A binder at this site on a bacterial Smr domain-containing protein has to cover hydrophobic side chains while accommodating the many carboxylates around them, which are costly to take out of water without a polar partner. The surface combines an acidic helical stretch with loops from both ends of the target.

Target sequence: MNTFDPEEPIQIPIDGVLDLHTFSPKELPALLDDYIEACLQEGIRELRIIHGKGKGILRDRVRSLLSKHTSVESWSEAPLDAGGWGATLVRLRYTGVEGK

Starting antibody Fv: VH: EVQLLESGGGLVQPGGSLRLSCAASGFTVSSYPMSWVRQAPGKGLEWVSSILRSPYIIYYADSVKGRFTISRDNSKNTLYLQMNSLRAEDTAVYYCARDEETSPGYPYAMAVWGQGTTVTVSS VL: QAVLTQPASLSASPGASASLTCTLRSGLSVGNFNIYWYQQKPGSPPQYLLRYYSDSDKQQGSGVPSRFSGSKDASANAGILLISGLQSEDEADYYCMIVHKNLGVFGGGTKLTVL

Co-folded model of the target and the binder:
């Protein structure tokens, strides 16, 4: 079952929930772009990005990138039962193109 | 100038393992999505695996999932395909490919290809 | 049923046009997909030709002559590669490809003979 194989690279599931706690800020722009594209290809239009509650540095970085991304229709703070201010909800633009 | 060179192919028995390498020059391997595509003798192309710019987003064809692992080593500017539990149907020429630079947001526009390396799983 | 279906072979005369089809299986609509095209000559790796989604959303591969063009036939649920002004060097295998749920899928290929 879910036994970690140290020779396999760590993979992120494309299920609409992206937990950023283990990633460096340098990785974030490419990761977010690639994750959004992968979600669009799966037909997932609503995402939850978990960045944590700390000093808000990661949150602000995430929201800045989301505001600039052409595939993002809107974003908002998650309700308390979905992470509160430790998470951001994202709605992606539907284009009719699989993967766009 | 932009080039890909595959190596590591050879003859192997069923159940065996091989590691293919794809040495890149003229670009940084971590800056582009990259793929492995194979072609069995006398047959068509089959997409095998892709790794995106982020190394945490990886895809495999169902026929190889659980047996093959794509990875890259940025210090060597090299893409890898670790192939375990090899079967006769894995016999093919294996190509590595890089996406077209001018098509952002359109993955699998595989514009740069290596010459291929041959894997034969013994009959 | 195969995801993409291409005729196994096609013949055309030098100077004529060839229309190569790539039909999506029932349940997939060609209007929803980028259709990628590749050329492969014997003994060589594939070469990227072009991508077609619509007339306003398409891309020609670097160095690929404009006589190669893409389109779609919605009634046939097919992507189309048109090669006009056929030359002897166009004799090759041609593959279409789509990305479906992040997975690459090739068609079986069409061998084009220029006689």
């Amino acid at each position: 079952m879910n036994t970690f194989d140290p020779e396999e690279p760590i993979q992120i599931p494309i299920d609409g929930v992206l937990d950023l706690h283990t990633f460096s800020p340098k990785e974030l722009p490419a990761l977010l772009d690639d994750y959004i594209e992968a979600c669009l290809q799966e037909g997932i239009r609503e995402l939850r990005i978990i960045h944590g509650k700390g000093k808000g540095i990661l949150r602000d970085r995430v929201r800045s990138l989301l505001s600039k991304h052409t595939s993002v229709e809107s974003w908002s703070e998650a309700p308390l039962d979905a992470g509160g201010w430790g998470a951001t909800l994202v709605r992606l633009r539907y284009t009719g193109v699989e993967g766009k | 100038e932009v080039q890909l060179l595959e190596s590591g192919g050879g003859l192997v028995q069923p159940g065996g393992s091989l590691r293919l390498s794809c040495a890149a020059s003229g670009f940084t391997v971590s800056s582009y999505p990259m793929s492995w595509v194979r072609q069995a003798p006398g047959k068509g192309l089959e997409w095998v695996s892709s790794i995106l710019r982020s190394p945490y987003i990886i895809y495999y064809a169902d026929s190889v999932k659980g047996r093959f692992t794509i990875s890259r080593d940025n210090s060597k500017n090299t893409l890898y395909l670790q192939m375990n539990s090899l079967r006769a149907e894995d016999t093919a020429v294996y190509y590595c490919a890089r996406d077209e630079e001018t098509s952002p947001g359109y993955p699998y526009a595989m514009a740069v290809w290596g010459q291929g390396t041959t894997v034969t799983v013994s009959s | 049923q195969a995801v993409l279906t291409q005729p196994a072979s096609l013949s055309a005369s030098p100077g004529a046009s060839a229309s190569l089809t790539c039909t999506l299986r029932s349940g997939l609509s060609v209007g929803n997909f980028n259709i990628y095209w590749y050329q492969q000559k014997p003994g060589s790796p594939p070469q990227y030709l072009l991508r077609y989604y619509s007339d306003s959303d398409k891309q020609q591969g670097s160095g690929v002559p404009s006589r190669f063009s893409g389109s779609k036939d919605a009634s046939a649920n097919a992507g189309i590669l048109l090669i006009s002004g056929l030359q002897s060097e166009d004799e090759a295998d041609y593959y279409c490809m789509i990305v479906h749920k992040n997975l690459g899928v090739f068609g079986g290929g069409t061998k084009l003979t220029v006689l």

All structures and binding outcomes here come from a structure prediction model, not from measurement. Residues are numbered sequentially along each chain, not by an antibody scheme.

The starting design is the first baseline. In its CDR-H2, heavy-chain R53 forms salt bridges with target D33 and D34, and heavy-chain Y56 lies against target I10, I12, F23 and E27. Light-chain loops reach target A38, Q41, E42, V97 and E98.

Light-chain N102Y makes the design far less likely to bind, by the model. In the baseline this CDR-L3 asparagine hydrogen bonds to target E42 and the backbone of A38, while its own backbone bonds to target Q41. The tyrosine design has no reliable pose, but a large ring plausibly cannot reproduce such short polar links.

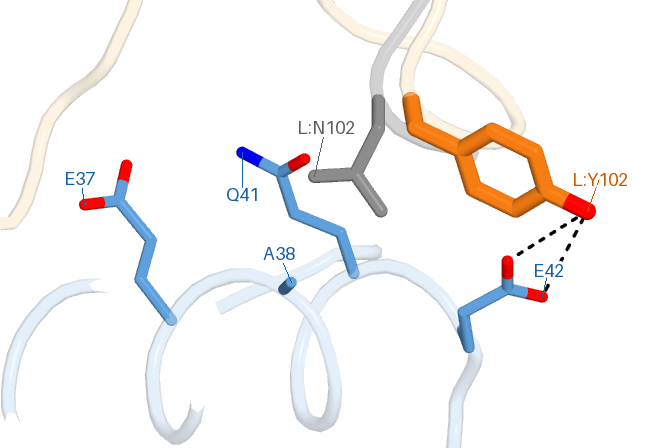
Light-chain N102Y beside target E37, A38, Q41 and E42, with the old side chain gray, the new one orange and target residues blue. These views use one predicted model apiece and draw its polar contacts as dashes; a bond that most other predictions lack is treated as absent in the text.

With heavy-chain S54G and light-chain F33Y, predicted binding is less likely. The serine rests against target L31 and D34 and makes a backbone hydrogen bond to D34, whereas glycine holds no lasting contact. The new tyrosine meets target E98 as phenylalanine does. This points toward the serine's loss, though the edits are not separated.

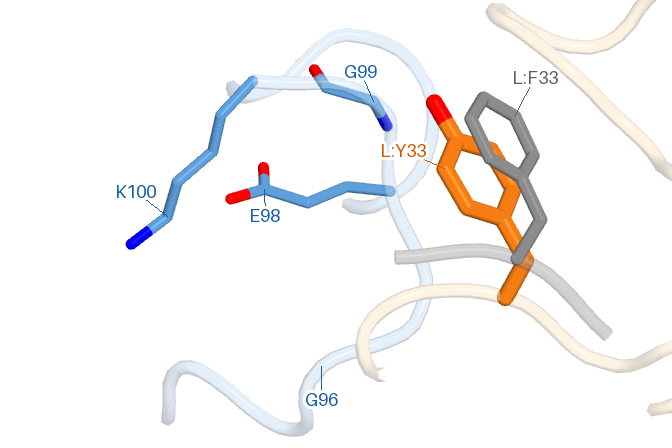
Light-chain F33Y with target G96, E98, G99 and K100.

Heavy-chain S54D alone is far less likely to bind, and the model cannot place it with confidence. The edit would put a carboxylate where serine touches target L31 and D34, so charge repulsion and the cost of burial are reasonable explanations.

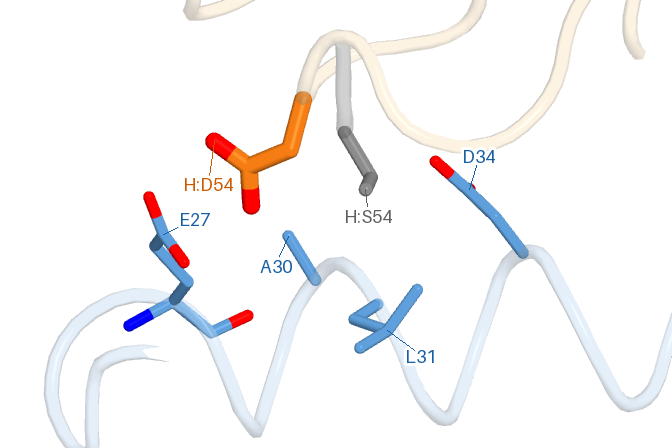
Heavy-chain S54D with target E27, A30, L31 and D34.

Pairing heavy-chain Y59A with light-chain N32H leaves the modelled chance of binding about the same. The tyrosine only grazes target I14 and A38, so alanine has little to lose. Histidine keeps the backbone-to-backbone hydrogen bond with target E98, a link that needs no particular side chain. Neither edit is kept.

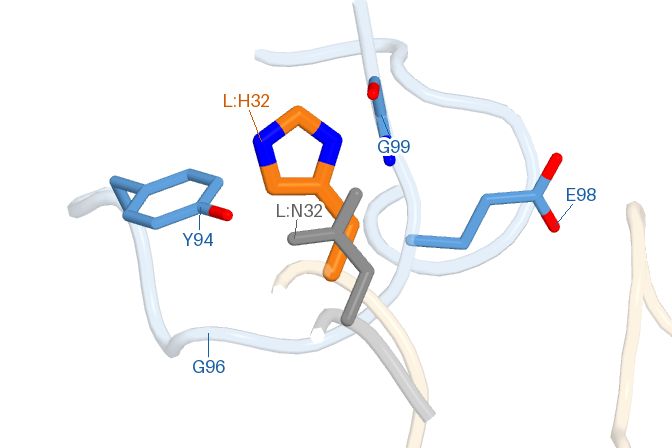
Light-chain N32H with target Y94, G96, E98 and G99.

Heavy-chain P55L with light-chain F33T is far less likely to bind, by the model. In the baseline the proline brushes target I10 and the phenylalanine lies on target E98; the edited design gives no dependable pose. Proline may help shape CDR-H2, but either edit could be responsible.

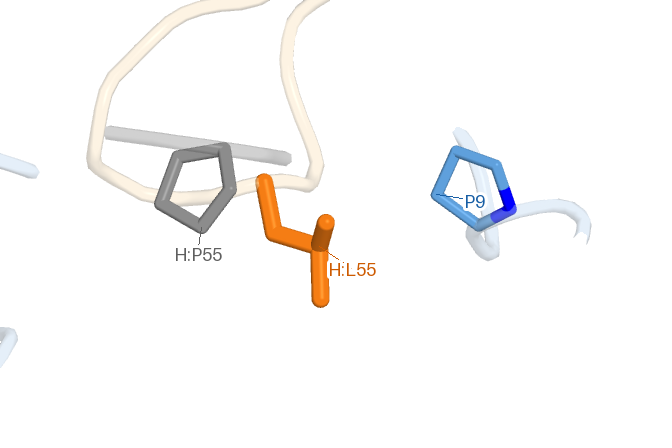
Heavy-chain P55L with target P9.

The model finds heavy-chain Y106F plus light-chain K101P less likely to bind. Phenylalanine loses the tyrosine's contact with target K100. Proline settles against target E42, which lysine scarcely reaches, but the flanking hydrogen bonds disappear: light-chain H100 to target E98, and light-chain N102 to target Q41. Losses on either chain could matter.

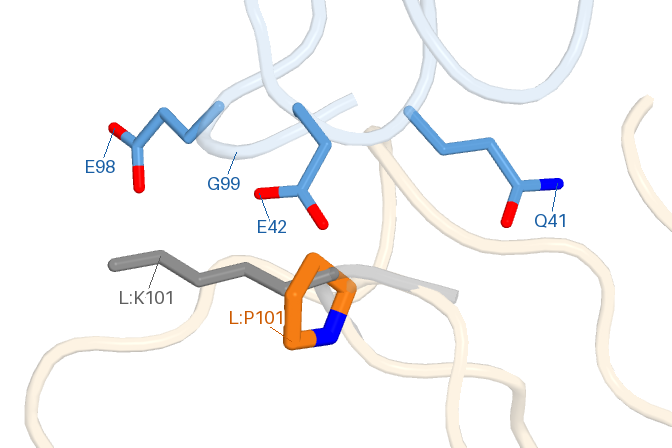
Light-chain K101P with target Q41, E42, E98 and G99.

Light-chain F33L is predicted to be about as likely to bind as the baseline, which stays in place. Leucine gives up the ring's contact with target E98, and light-chain N32 and N102 lose backbone hydrogen bonds. New packing, by heavy-chain P107 on target E37 and light-chain Y53 on target G96, may compensate. The ring appears dispensable.

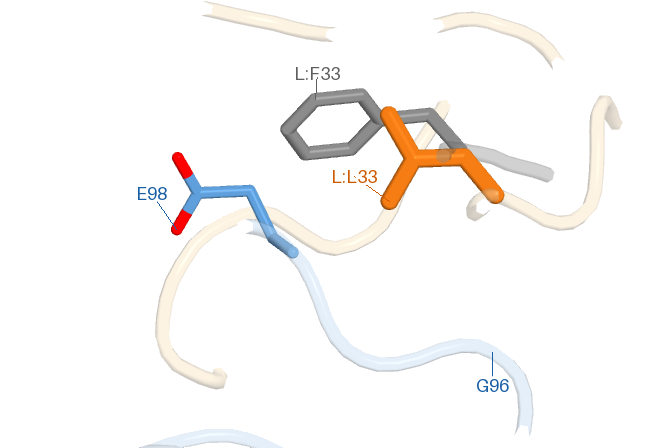
Light-chain F33L with target G96 and E98.

Heavy-chain G105A makes no real difference to the computed likelihood of binding and is set aside. Both residues only skim target E37 from CDR-H3. Neighboring heavy-chain P104 gains contact with target D33 and D34, while the light chain loses its packing on target V97 and a hydrogen bond to Q41.

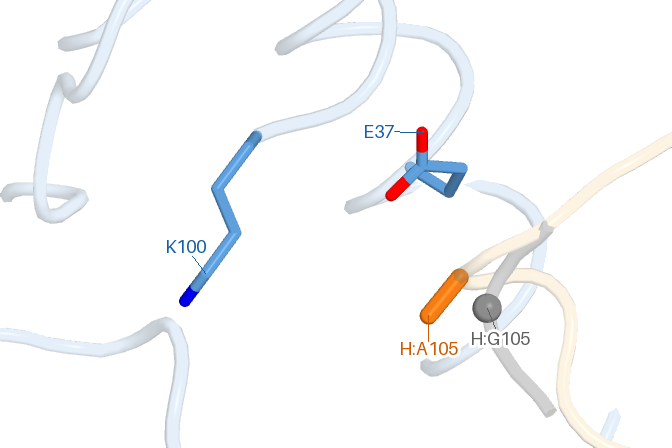
Heavy-chain G105A with target E37 and K100.

For heavy-chain R53H/I57N, binding becomes far less likely in the model, and no trustworthy pose emerges. Histidine is shorter than arginine and mostly neutral, a poor substitute in salt bridges to target D33 and D34. Asparagine puts a polar amide where isoleucine fits against target D34 and Y35. Either change could be costly.

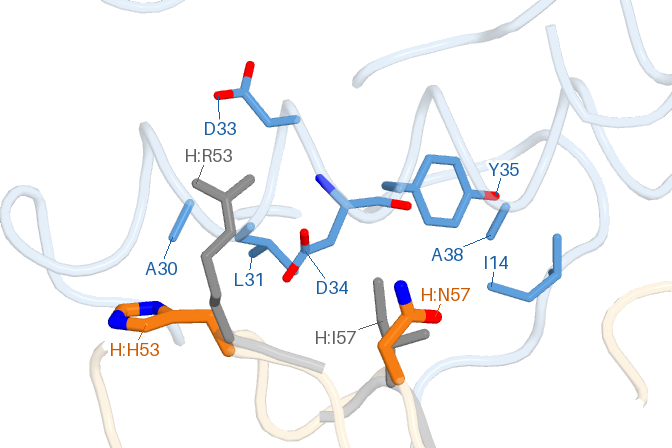
Heavy-chain R53H/I57N laid onto the baseline pose, with target I14, A30, L31, D33, D34, Y35 and A38.

Heavy-chain L52H is neither more nor less likely to bind, by the model. Histidine leans on target D34 just as leucine does, and heavy-chain P107 picks up target E37. The position seems not to need an aliphatic side chain. The baseline is unchanged.

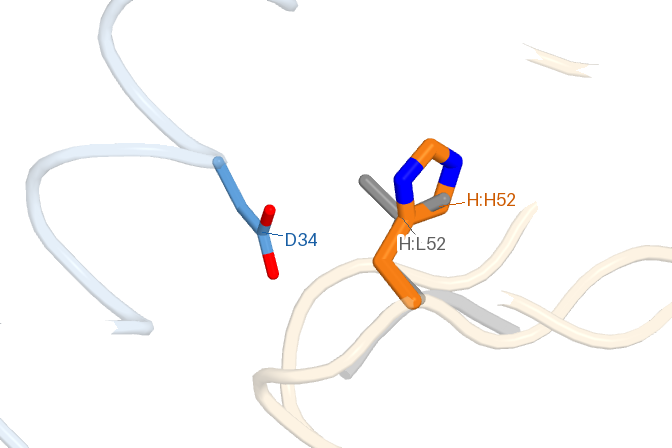
Heavy-chain L52H with target D34.

Combining heavy-chain R53G with light-chain N32H gives a design the model considers far less likely to bind and cannot position reliably. Since the light-chain edit is tolerated alongside heavy-chain Y59A, suspicion falls on the arginine's removal. Glycine offers target D33 and D34 no countercharge and may also loosen the loop.

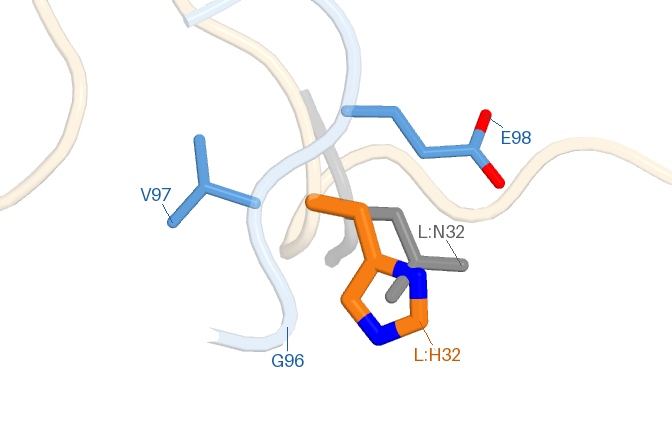
Light-chain N32H with target G96, V97 and E98.

Heavy-chain G105R is more likely to bind, by the model, and becomes the baseline. Arginine makes only glancing contact with target E37 and T70, while heavy-chain P104 now lies against target D33, D34 and E37. Alanine produces much the same rearrangement, including the light-chain losses, without benefit. The difference may therefore come from positive charge near an acidic surface, although no salt bridge appears.

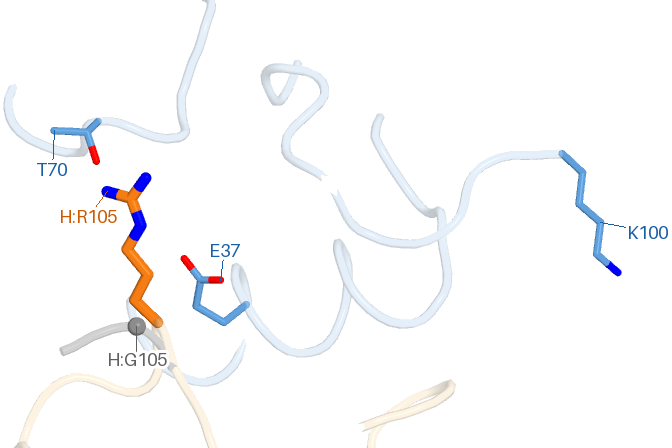
Heavy-chain G105R with target E37, T70 and K100.

Adding heavy-chain L52K and light-chain F33L makes predicted binding more likely, and both edits are carried forward. Lysine takes over leucine's packing on target D34, the light-chain leucine has no stable hold on target E98, and heavy-chain R53 loses its salt bridge to target D34. These contacts do not explain the gain. The light-chain edit is neutral on the earlier baseline, but neither edit is isolated on this one.

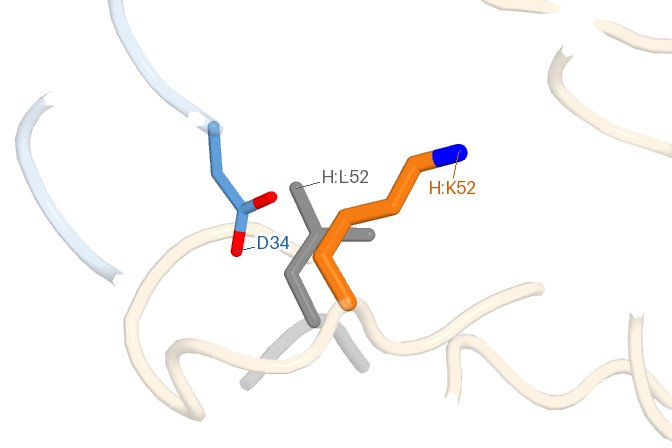
Heavy-chain L52K with target D34.

Heavy-chain S54L/Y56G is far less likely to bind than this baseline, according to the model. Leucine reaches target I12, F23, L31 and Y35, a broader hydrophobic patch than serine covers. Glycine keeps the backbone hydrogen bond with target I12, but the tyrosine's ring packing and its hydrogen bond to target E27 are gone, and the pose shifts. The missing ring is a likely cause, though the bulkier leucine could also displace the loop.

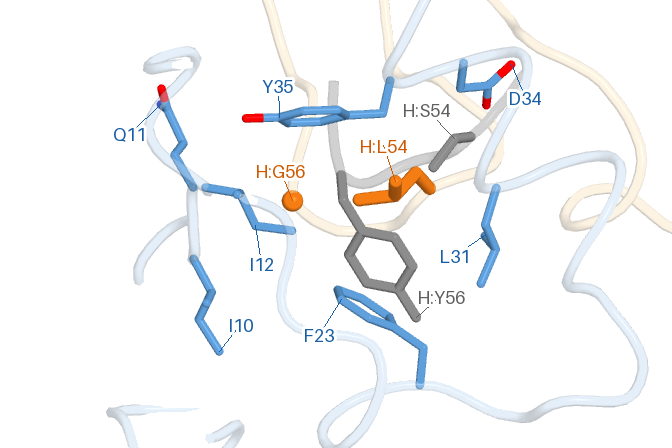
Heavy-chain S54L/Y56G with target I10, Q11, I12, F23, L31, D34 and Y35.

With heavy-chain K52G, the design is more likely to bind in the model, and the edit is kept. Glycine hardly meets target D34, and heavy-chain S54 also stops packing there, while heavy-chain R105 gains a backbone hydrogen bond to target K100. The lysine's charge is evidently unnecessary. Removing the side chain may ease crowding or let the loops settle differently.

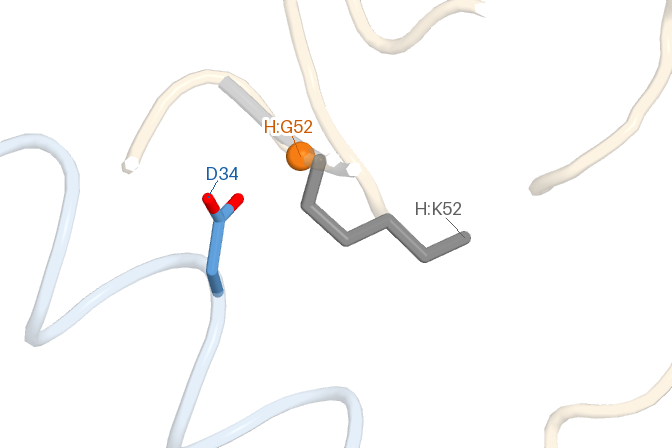
Heavy-chain K52G with target D34.

This last design is the best of the series and, by the model, far more likely to bind than the start. It carries heavy-chain L52G/G105R and light-chain F33L, and its interface is predicted with confidence.

Final design: VH: EVQLLESGGGLVQPGGSLRLSCAASGFTVSSYPMSWVRQAPGKGLEWVSSIGRSPYIIYYADSVKGRFTISRDNSKNTLYLQMNSLRAEDTAVYYCARDEETSPRYPYAMAVWGQGTTVTVSS VL: QAVLTQPASLSASPGASASLTCTLRSGLSVGNLNIYWYQQKPGSPPQYLLRYYSDSDKQQGSGVPSRFSGSKDASANAGILLISGLQSEDEADYYCMIVHKNLGVFGGGTKLTVL

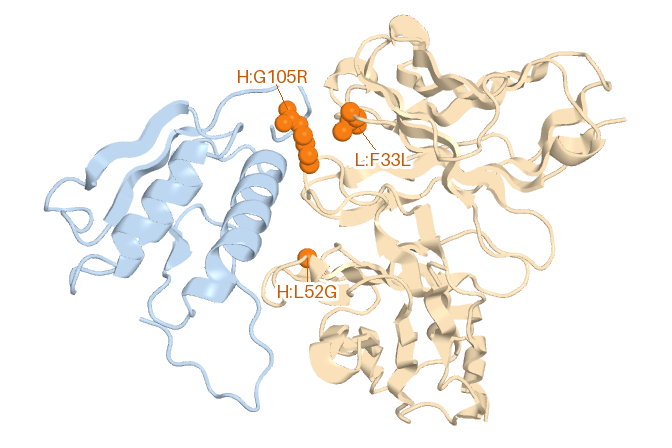
The whole final complex, with the target pale blue, the binder pale orange and side chains that differ from the start as orange spheres.

The predictions favor an interface built on CDR-H2. Heavy-chain R53 supplies a long cationic side chain for target D33, and heavy-chain S54 a small neutral one beside target A30 and L31, with both backbones bonding to target D34. Heavy-chain Y56 provides a ring for target I10, I12 and F23 and a hydroxyl for E27, while heavy-chain I57 adds hydrophobic packing on target L31 and Y35. Further along the target, light-chain N102 offers a compact amide to target A38 and E42. Support for heavy-chain R53, Y56 and I57 comes from their contacts and from paired edits only.

Around that core, the model prefers glycine at heavy-chain position 52 and arginine at heavy-chain position 105, and it accepts leucine at light-chain position 33, which does touch target E98 in the final complex. It disfavors an acid at heavy-chain position 54, a bulky ring at light-chain position 102, and designs that strip the charge from heavy-chain R53 or the ring from heavy-chain Y56.